Designing a minibinder against a Streptomyces regulatory protein

The target is a regulatory protein from Streptomyces, or possibly one domain of it. Its binding site combines strands bearing hydrophobic side chains and arginines with a highly charged loop.

Target sequence: MQTMPIDVGRLGTFLCVVPPEPRANPETGELRKDRDGNPIYVVGVAVRQADRRRADVIDISVPAEPQGIAEGMPVLVNHLVATYWQIGDRSGIAFRASTITPAGPPAGPSASSSGNRGKSGGDA

Starting binder, 65 residues in three helices: SLAAEVKNFLSLVFPDDDEAFLLGLDIYDMLPDPDDAKEVMIEFYRQYMRENGLEPDEEAIKEFQ

A model of the two together, with the target as the first chain:
Amino acid sequence: MQTMPIDVGRLGTFLCVVPPEPRANPETGELRKDRDGNPIYVVGVAVRQADRRRADVIDISVPAEPQGIAEGMPVLVNHLVATYWQIGDRSGIAFRASTITPAGPPAGPSASSSGNRGKSGGDA
Amino acid sequence: SLAAEVKNFLSLVFPDDDEAFLLGLDIYDMLPDPDDAKEVMIEFYRQYMRENGLEPDEEAIKEFQ
């Protein structure tokens, strides 16, 4: 197995595409917990490199529930680590981060500013 | 439950290595079929120990099986 810290500053924009969910056994609904009994959360995040039109979607595990994260929201991913694993004919990449937080104040496009007077002045 | 047995095994064999413990849980969660999960977890542990030049705890493996 090979664990690599990822320089998130070189990857460009991170966008939440699947909001935070606790990891659970899909058969029983039992939550996955760390050694200390804390639930592990997962967030689906689209990663777009600055120079590329293509985005990759990854699942990032975090030790605590991210707050204020919604689908479509830009996010900050701190201390992102990737681990490539291979056991027999099975393989994958596990992504973990220490935190995922909302990127910047006012989220998303400012539809409210266009909505105040954008419709012929008679509409707020 | 199998999920609890896996967590207990990983906690036992990686008492001071939180990264190995969490990676083991990540691998377990990525398995499409739980039927061979114990075998995969044991091979993960053996492989991790080999890569670090360490000997696995065979008694822990035996009790997990």

All structures and binding effects described here are computed predictions, and none has been measured. Each step makes substitutions in the running best, initially the starting binder.

Problem 1. What does Ser11Gly + Phe14Leu do?

Solution. Predicted binding is about unchanged, and the starting binder stays. Gly11 in helix 1 hydrogen-bonds to target Arg35 through its backbone, replacing the serine's bond. Loop position 14 already uses its backbone, which may explain why its side chain can change.

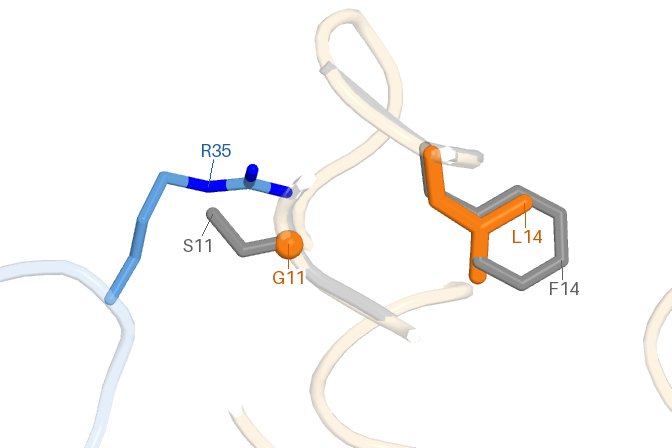
Ser11Gly + Phe14Leu beside target Arg35, with old side chains gray, new ones orange and target residues blue. Only one of the repeated predictions is pictured each time, with dashes for its possible hydrogen bonds; the description keeps to bonds found in a majority of the models.

Problem 2. How does Leu31Gly, in the loop after helix 2, fare?

Solution. It underperforms in silico and is dropped. Leu31 only grazes target Arg90, but with glycine, binder Tyr28 and Met30 lose their packing against target Arg32 and Ala94, respectively. A more flexible loop may unsettle the helix end.

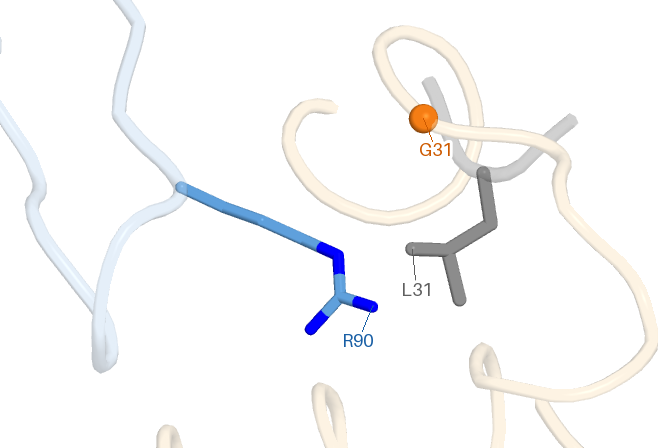
Leu31Gly near target Arg90.

Problem 3. What follows from Leu22Tyr + Glu43Asp?

Solution. The pair is about neutral in silico and is not kept. Tyr22 in helix 2 reaches target Ile40 and Arg96 as well as Asp34, while position 43 in helix 3 still rests on target Ile87. The broader contact brings no evident net gain.

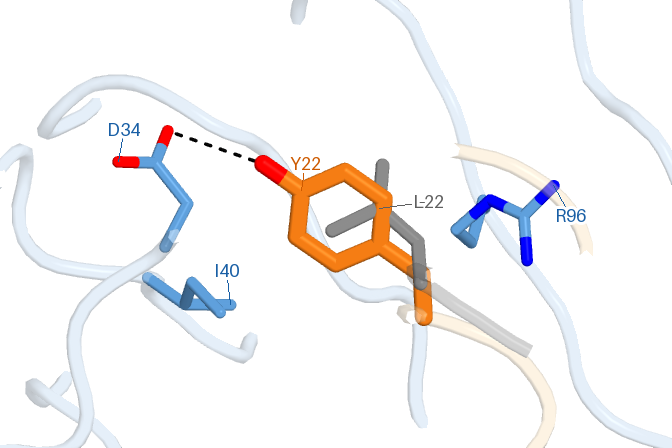
Leu22Tyr with target Asp34, Ile40 and Arg96.

Problem 4. What happens with Phe44Leu in helix 3?

Solution. Computed binding stays level, so phenylalanine remains. The smaller leucine keeps target Ile87 but loses target Met1, suggesting that this particular contact is dispensable here.

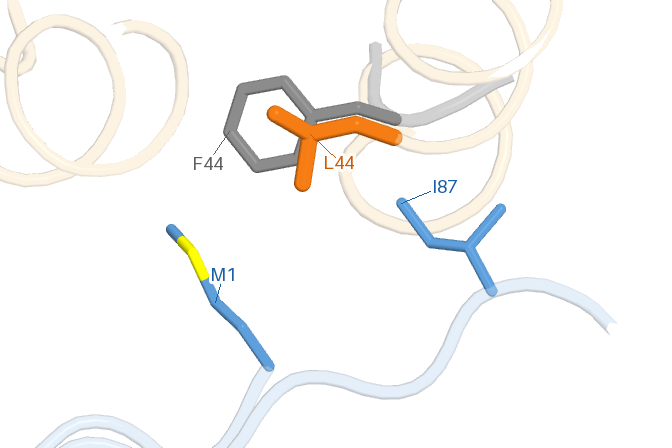
Phe44Leu with target Met1 and Ile87.

Problem 5. How does Phe21Tyr + Asp29Glu, in helix 2, compare?

Solution. It roughly matches the running best in silico and is set aside. The ring at 21 still lies against target Asp34 and Arg35. Glu29 gives up packing but preserves the salt bridges to target Arg23 and Arg32, so the chemistry changes little.

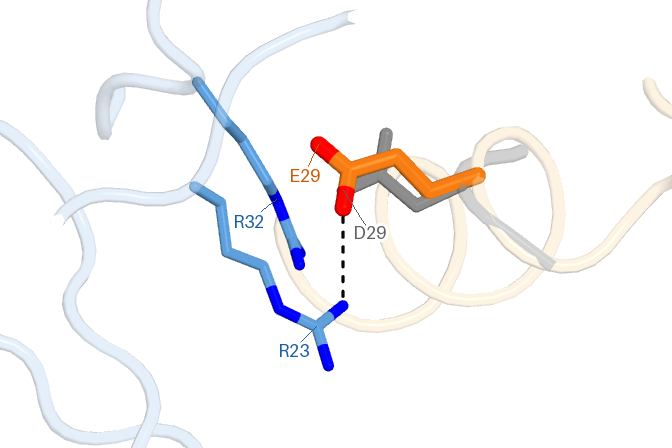
Asp29Glu with target Arg23 and Arg32.

Problem 6. What is the effect of Tyr48Leu in helix 3?

Solution. Little change is predicted, and tyrosine stays. It has no stable target contact, and leucine merely brushes target Met1, as befits a peripheral position.

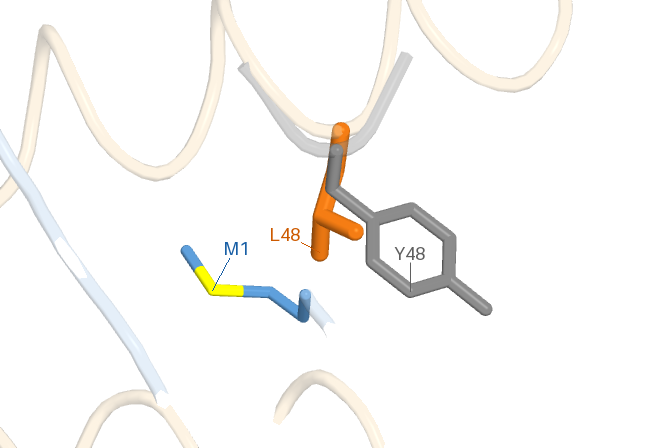
Tyr48Leu near target Met1.

Problem 7. What does Lys7Tyr + Phe44Tyr do?

Solution. The pair is predicted to strengthen binding and becomes the running best. In helix 1, Lys7 hardly reaches target Lys33, whereas Tyr7 lies against target Lys33 and Asp34 and hydrogen-bonds to the Asp34 backbone. Tyr44 keeps target Ile87 and loses Met1. A neutral ring plausibly suits this basic loop better than lysine, though the step cannot separate the two substitutions.

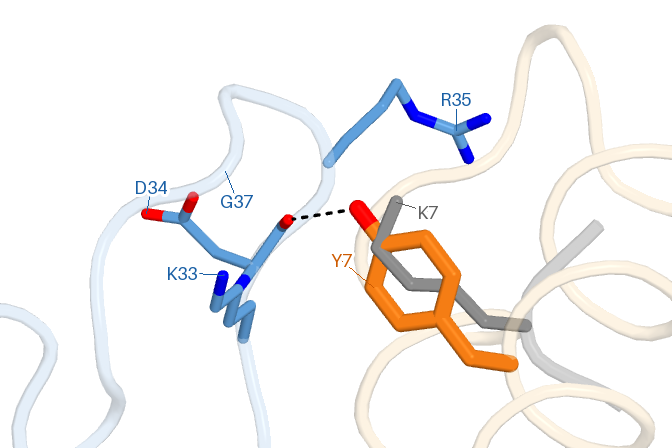
Lys7Tyr with target Lys33, Asp34, Arg35 and Gly37.

Problem 8. How does Asn8Glu in helix 1 fare?

Solution. It outperforms the running best in silico and is carried forward. Asn8 has no lasting partner, but Glu8 hydrogen-bonds to target Asn25, despite the nearby negative charge of target Glu27. The binder shifts: its Tyr7 settles on target Ala24 and Asn25, and its Ala4 on Glu27, while its Phe14 and Asp18 release target Arg35. The gain may reflect this whole rearrangement.

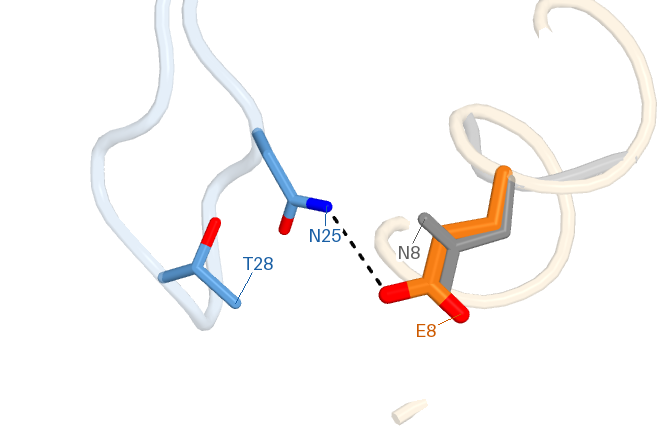
Asn8Glu with target Asn25 and Thr28, the old binder overlaid on the new pose.

Problem 9. What follows from Tyr7Met?

Solution. It is predicted to weaken binding, so tyrosine stays. Methionine loses the ring's packing and has no hydroxyl to bond with the backbone of target Glu30 and Arg32. The pose shifts, and binder Glu8 loses target Asn25. This supports a role for Tyr7 itself.

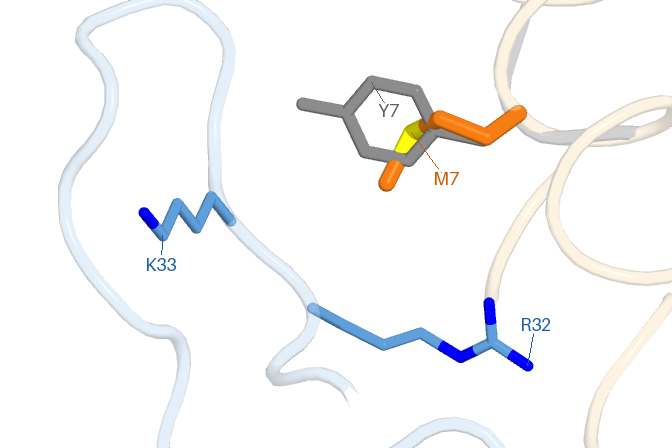
Tyr7Met with target Arg32 and Lys33, the old binder overlaid on the new pose.

Problem 10. What happens with Asp36Thr, in the loop before helix 3?

Solution. The variant underperforms in silico and is discarded. A salt bridge to target Arg90 becomes a hydrogen bond, and the binder moves, pulling its Tyr7 off target Ala24 and Asn25. The charge pair may help anchor the whole pose.

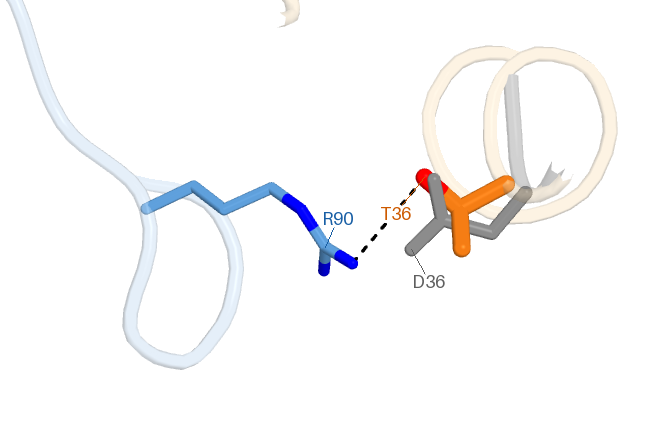
Asp36Thr with target Arg90, the old binder overlaid on the new pose.

Problem 11. How does Leu25Ile in helix 2 compare?

Solution. It is predicted to diminish binding, and leucine remains. Leu25 sits against target Arg23, which isoleucine only skims, and binder Ala4 and Tyr7 lose their packing on target Glu27, Ala24 and Asn25 as the pose shifts. Branching nearer the backbone probably fits less well.

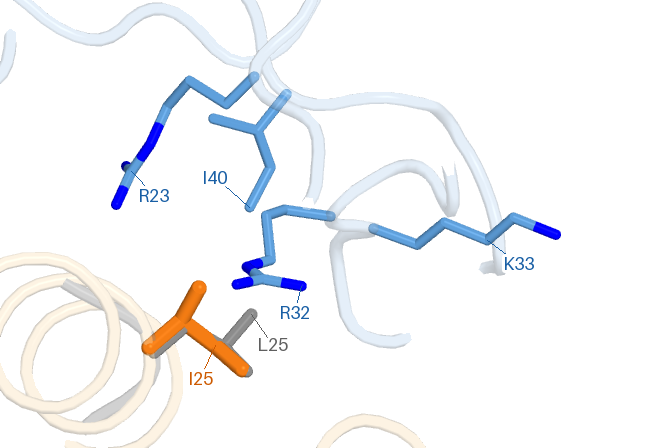
Leu25Ile with target Arg23, Arg32, Lys33 and Ile40, the old binder overlaid on the new pose.

Problem 12. What does Glu51Gln in helix 3 do?

Solution. Weaker binding is predicted, so it is dropped. A faint contact with target Met1 disappears, as does the bond from binder Tyr7 to the target Glu30 backbone. The local contacts do not readily explain this result.

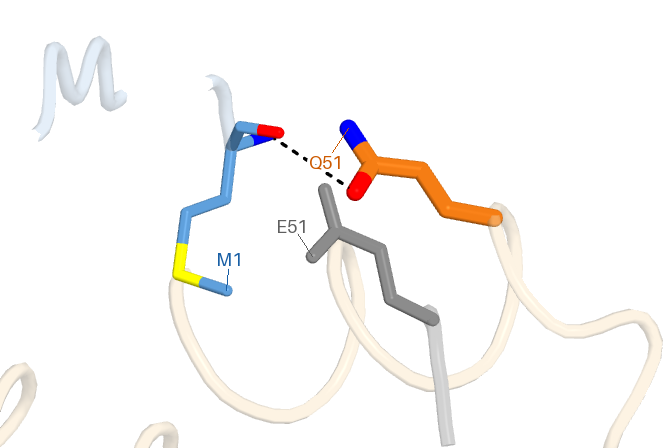
Glu51Gln near target Met1.

Problem 13. What is the effect of Glu19Gln in helix 2?

Solution. Predicted binding holds about steady, and the running best stands. Glutamine gives up packing and a salt bridge with target Arg96, so that charge pair appears to contribute little.

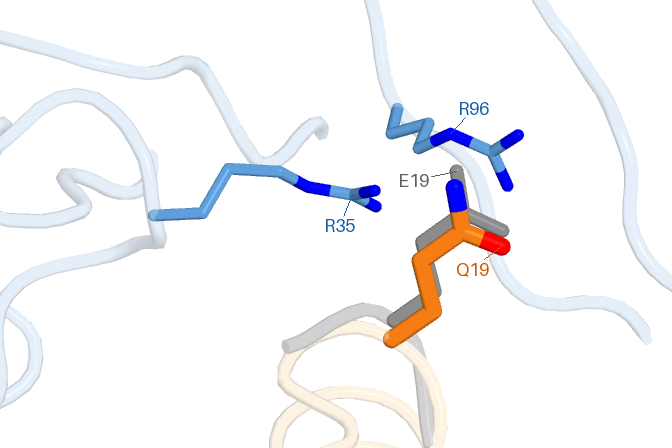
Glu19Gln with target Arg35 and Arg96.

Problem 14. How does Asp18Glu in helix 2 fare?

Solution. It underperforms in silico and is not kept. Asp18 forms a salt bridge with target Arg32 and rests against target Asp34. The longer glutamate pairs with target Arg35 instead, and binder Tyr7 leaves target Ala24 and Asn25. Side-chain length seems to help select the pose.

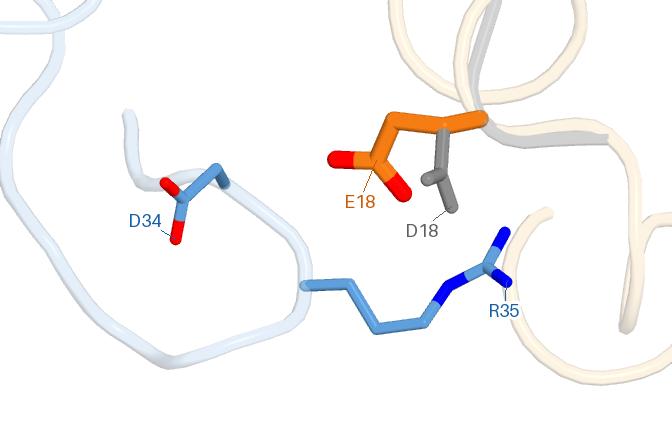
Asp18Glu with target Asp34 and Arg35, the old binder overlaid on the new pose.

Problem 15. What follows from Asp29Trp?

Solution. This substitution is predicted to weaken binding and is rejected. Tryptophan spreads over target Arg23, Ala24, Pro26 and Arg32 but forfeits the Arg23 salt bridge, and helix 1 loses contacts as the pose shifts. Since glutamate is tolerated in step 5, lost charge or added bulk is a likely cause.

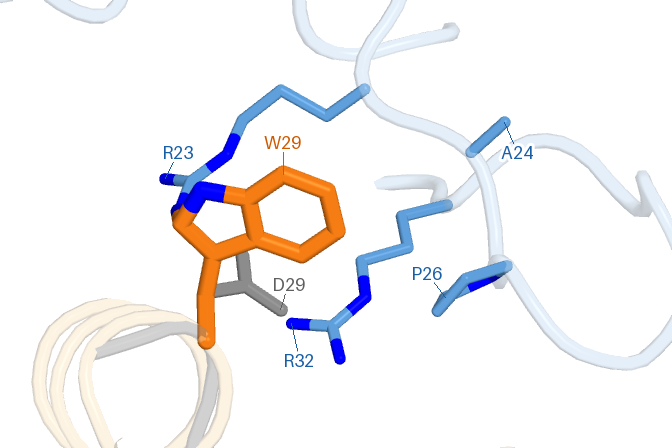
Asp29Trp with target Arg23, Ala24, Pro26 and Arg32, the old binder overlaid on the new pose.

Problem 16. What happens with Glu43Thr?

Solution. Binding is predicted to diminish, so glutamate stays. Both residues touch target Ile87, as does the tolerated aspartate of step 3, leaving the cause unclear. Elsewhere, binder Leu23 loses target Met1 and binder Asp18 nears the like charge of target Asp34, either of which may contribute.

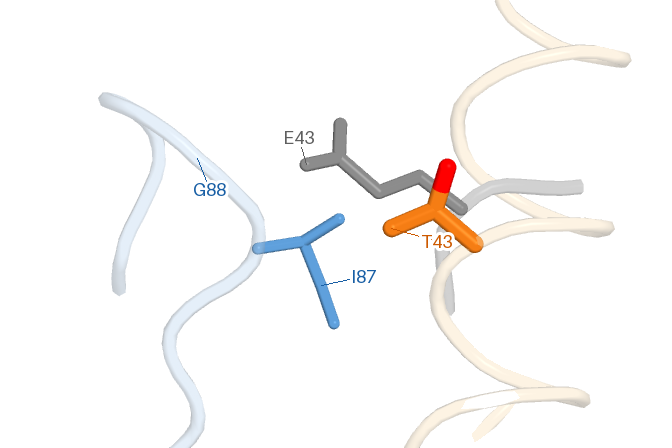
Glu43Thr with target Ile87 and Gly88.

Problem 17. How does Met30Gln in helix 2 compare?

Solution. It is predicted to boost binding and joins the running best. Methionine lies against target Trp85 and Ala94. Glutamine keeps the Trp85 packing and adds hydrogen bonds to Trp85 and the target Ile93 backbone. Its amide apparently satisfies polar groups within this largely hydrophobic patch.

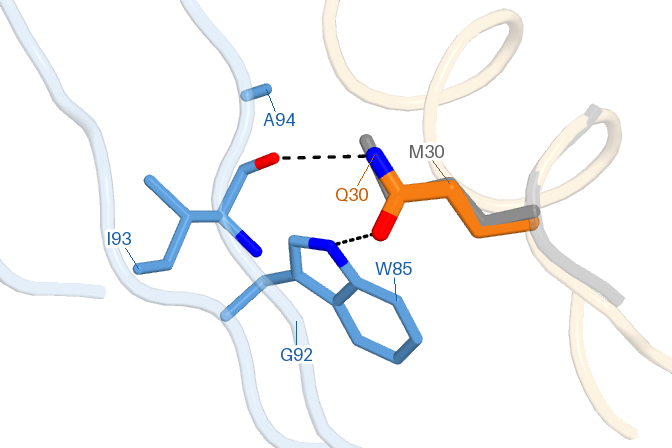
Met30Gln with target Trp85, Gly92, Ile93 and Ala94.

Problem 18. What does Ile27Met + Tyr44Leu do?

Solution. The pair underperforms in silico and is dropped. Met27 in helix 2 reaches target Ile87 as well as Trp85, but Leu44 loses Ile87. Binder Gln30 also loses its Trp85 packing, and binder Gln47 its bond to the target Gln86 backbone. The fit along the strands may loosen, though neither substitution can be blamed alone, and leucine at 44 is tolerated in step 4.

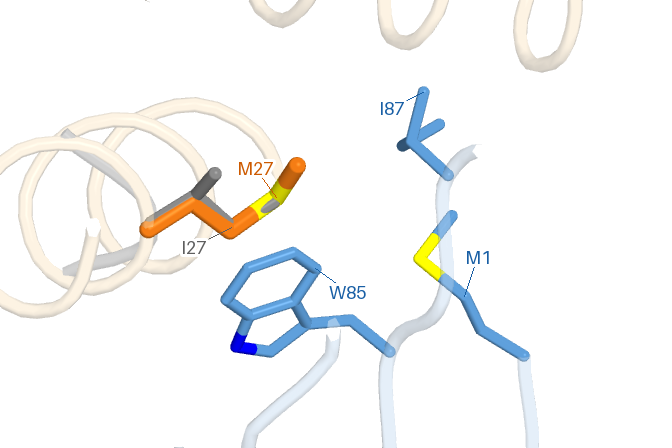
Ile27Met with target Met1, Trp85 and Ile87.

The best design overall comes from step 17 and carries Lys7Tyr + Asn8Glu + Met30Gln + Phe44Tyr. It outperforms the starting binder in silico by a wide margin, and its interface is predicted with confidence.

Final sequence: SLAAEVYEFLSLVFPDDDEAFLLGLDIYDQLPDPDDAKEVMIEYYRQYMRENGLEPDEEAIKEFQ

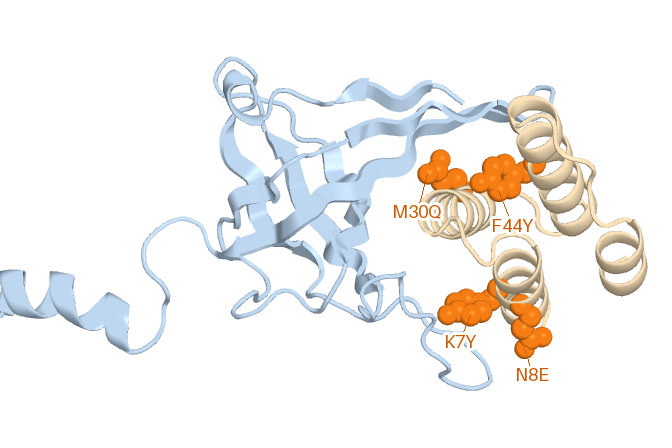
The final complex, with the target pale blue, the binder pale orange and side chains that differ from the start as orange spheres.

At the target's charged loop, the predictions favor a binder with Tyr7, for ring packing and backbone hydrogen bonds, and Glu8, for its bond to target Asn25. They also favor acids facing target arginines: the short Asp18 at Arg32, Asp29 at Arg23 and Asp36 at Arg90. Binder Leu25 and the untested Asp26 also engage Arg23.

On the strands, the predictions favor binder Gln30, which both packs and hydrogen-bonds at target Trp85. Binder Leu23, Ile27, Val40 and Tyr44 supply hydrophobic contact around target Trp85 and Ile87, although their individual contributions are unresolved.

The predictions argue against methionine at binder position 7, a longer acid at 18, isoleucine at 25, tryptophan at 29, glycine at 31, the neutral replacements tried at 36, 43 and 51, and Met27 combined with Leu44. Several of these pull helix 1 away from target residues 24 to 27, so preserving that fit appears to matter more than simply adding contacts.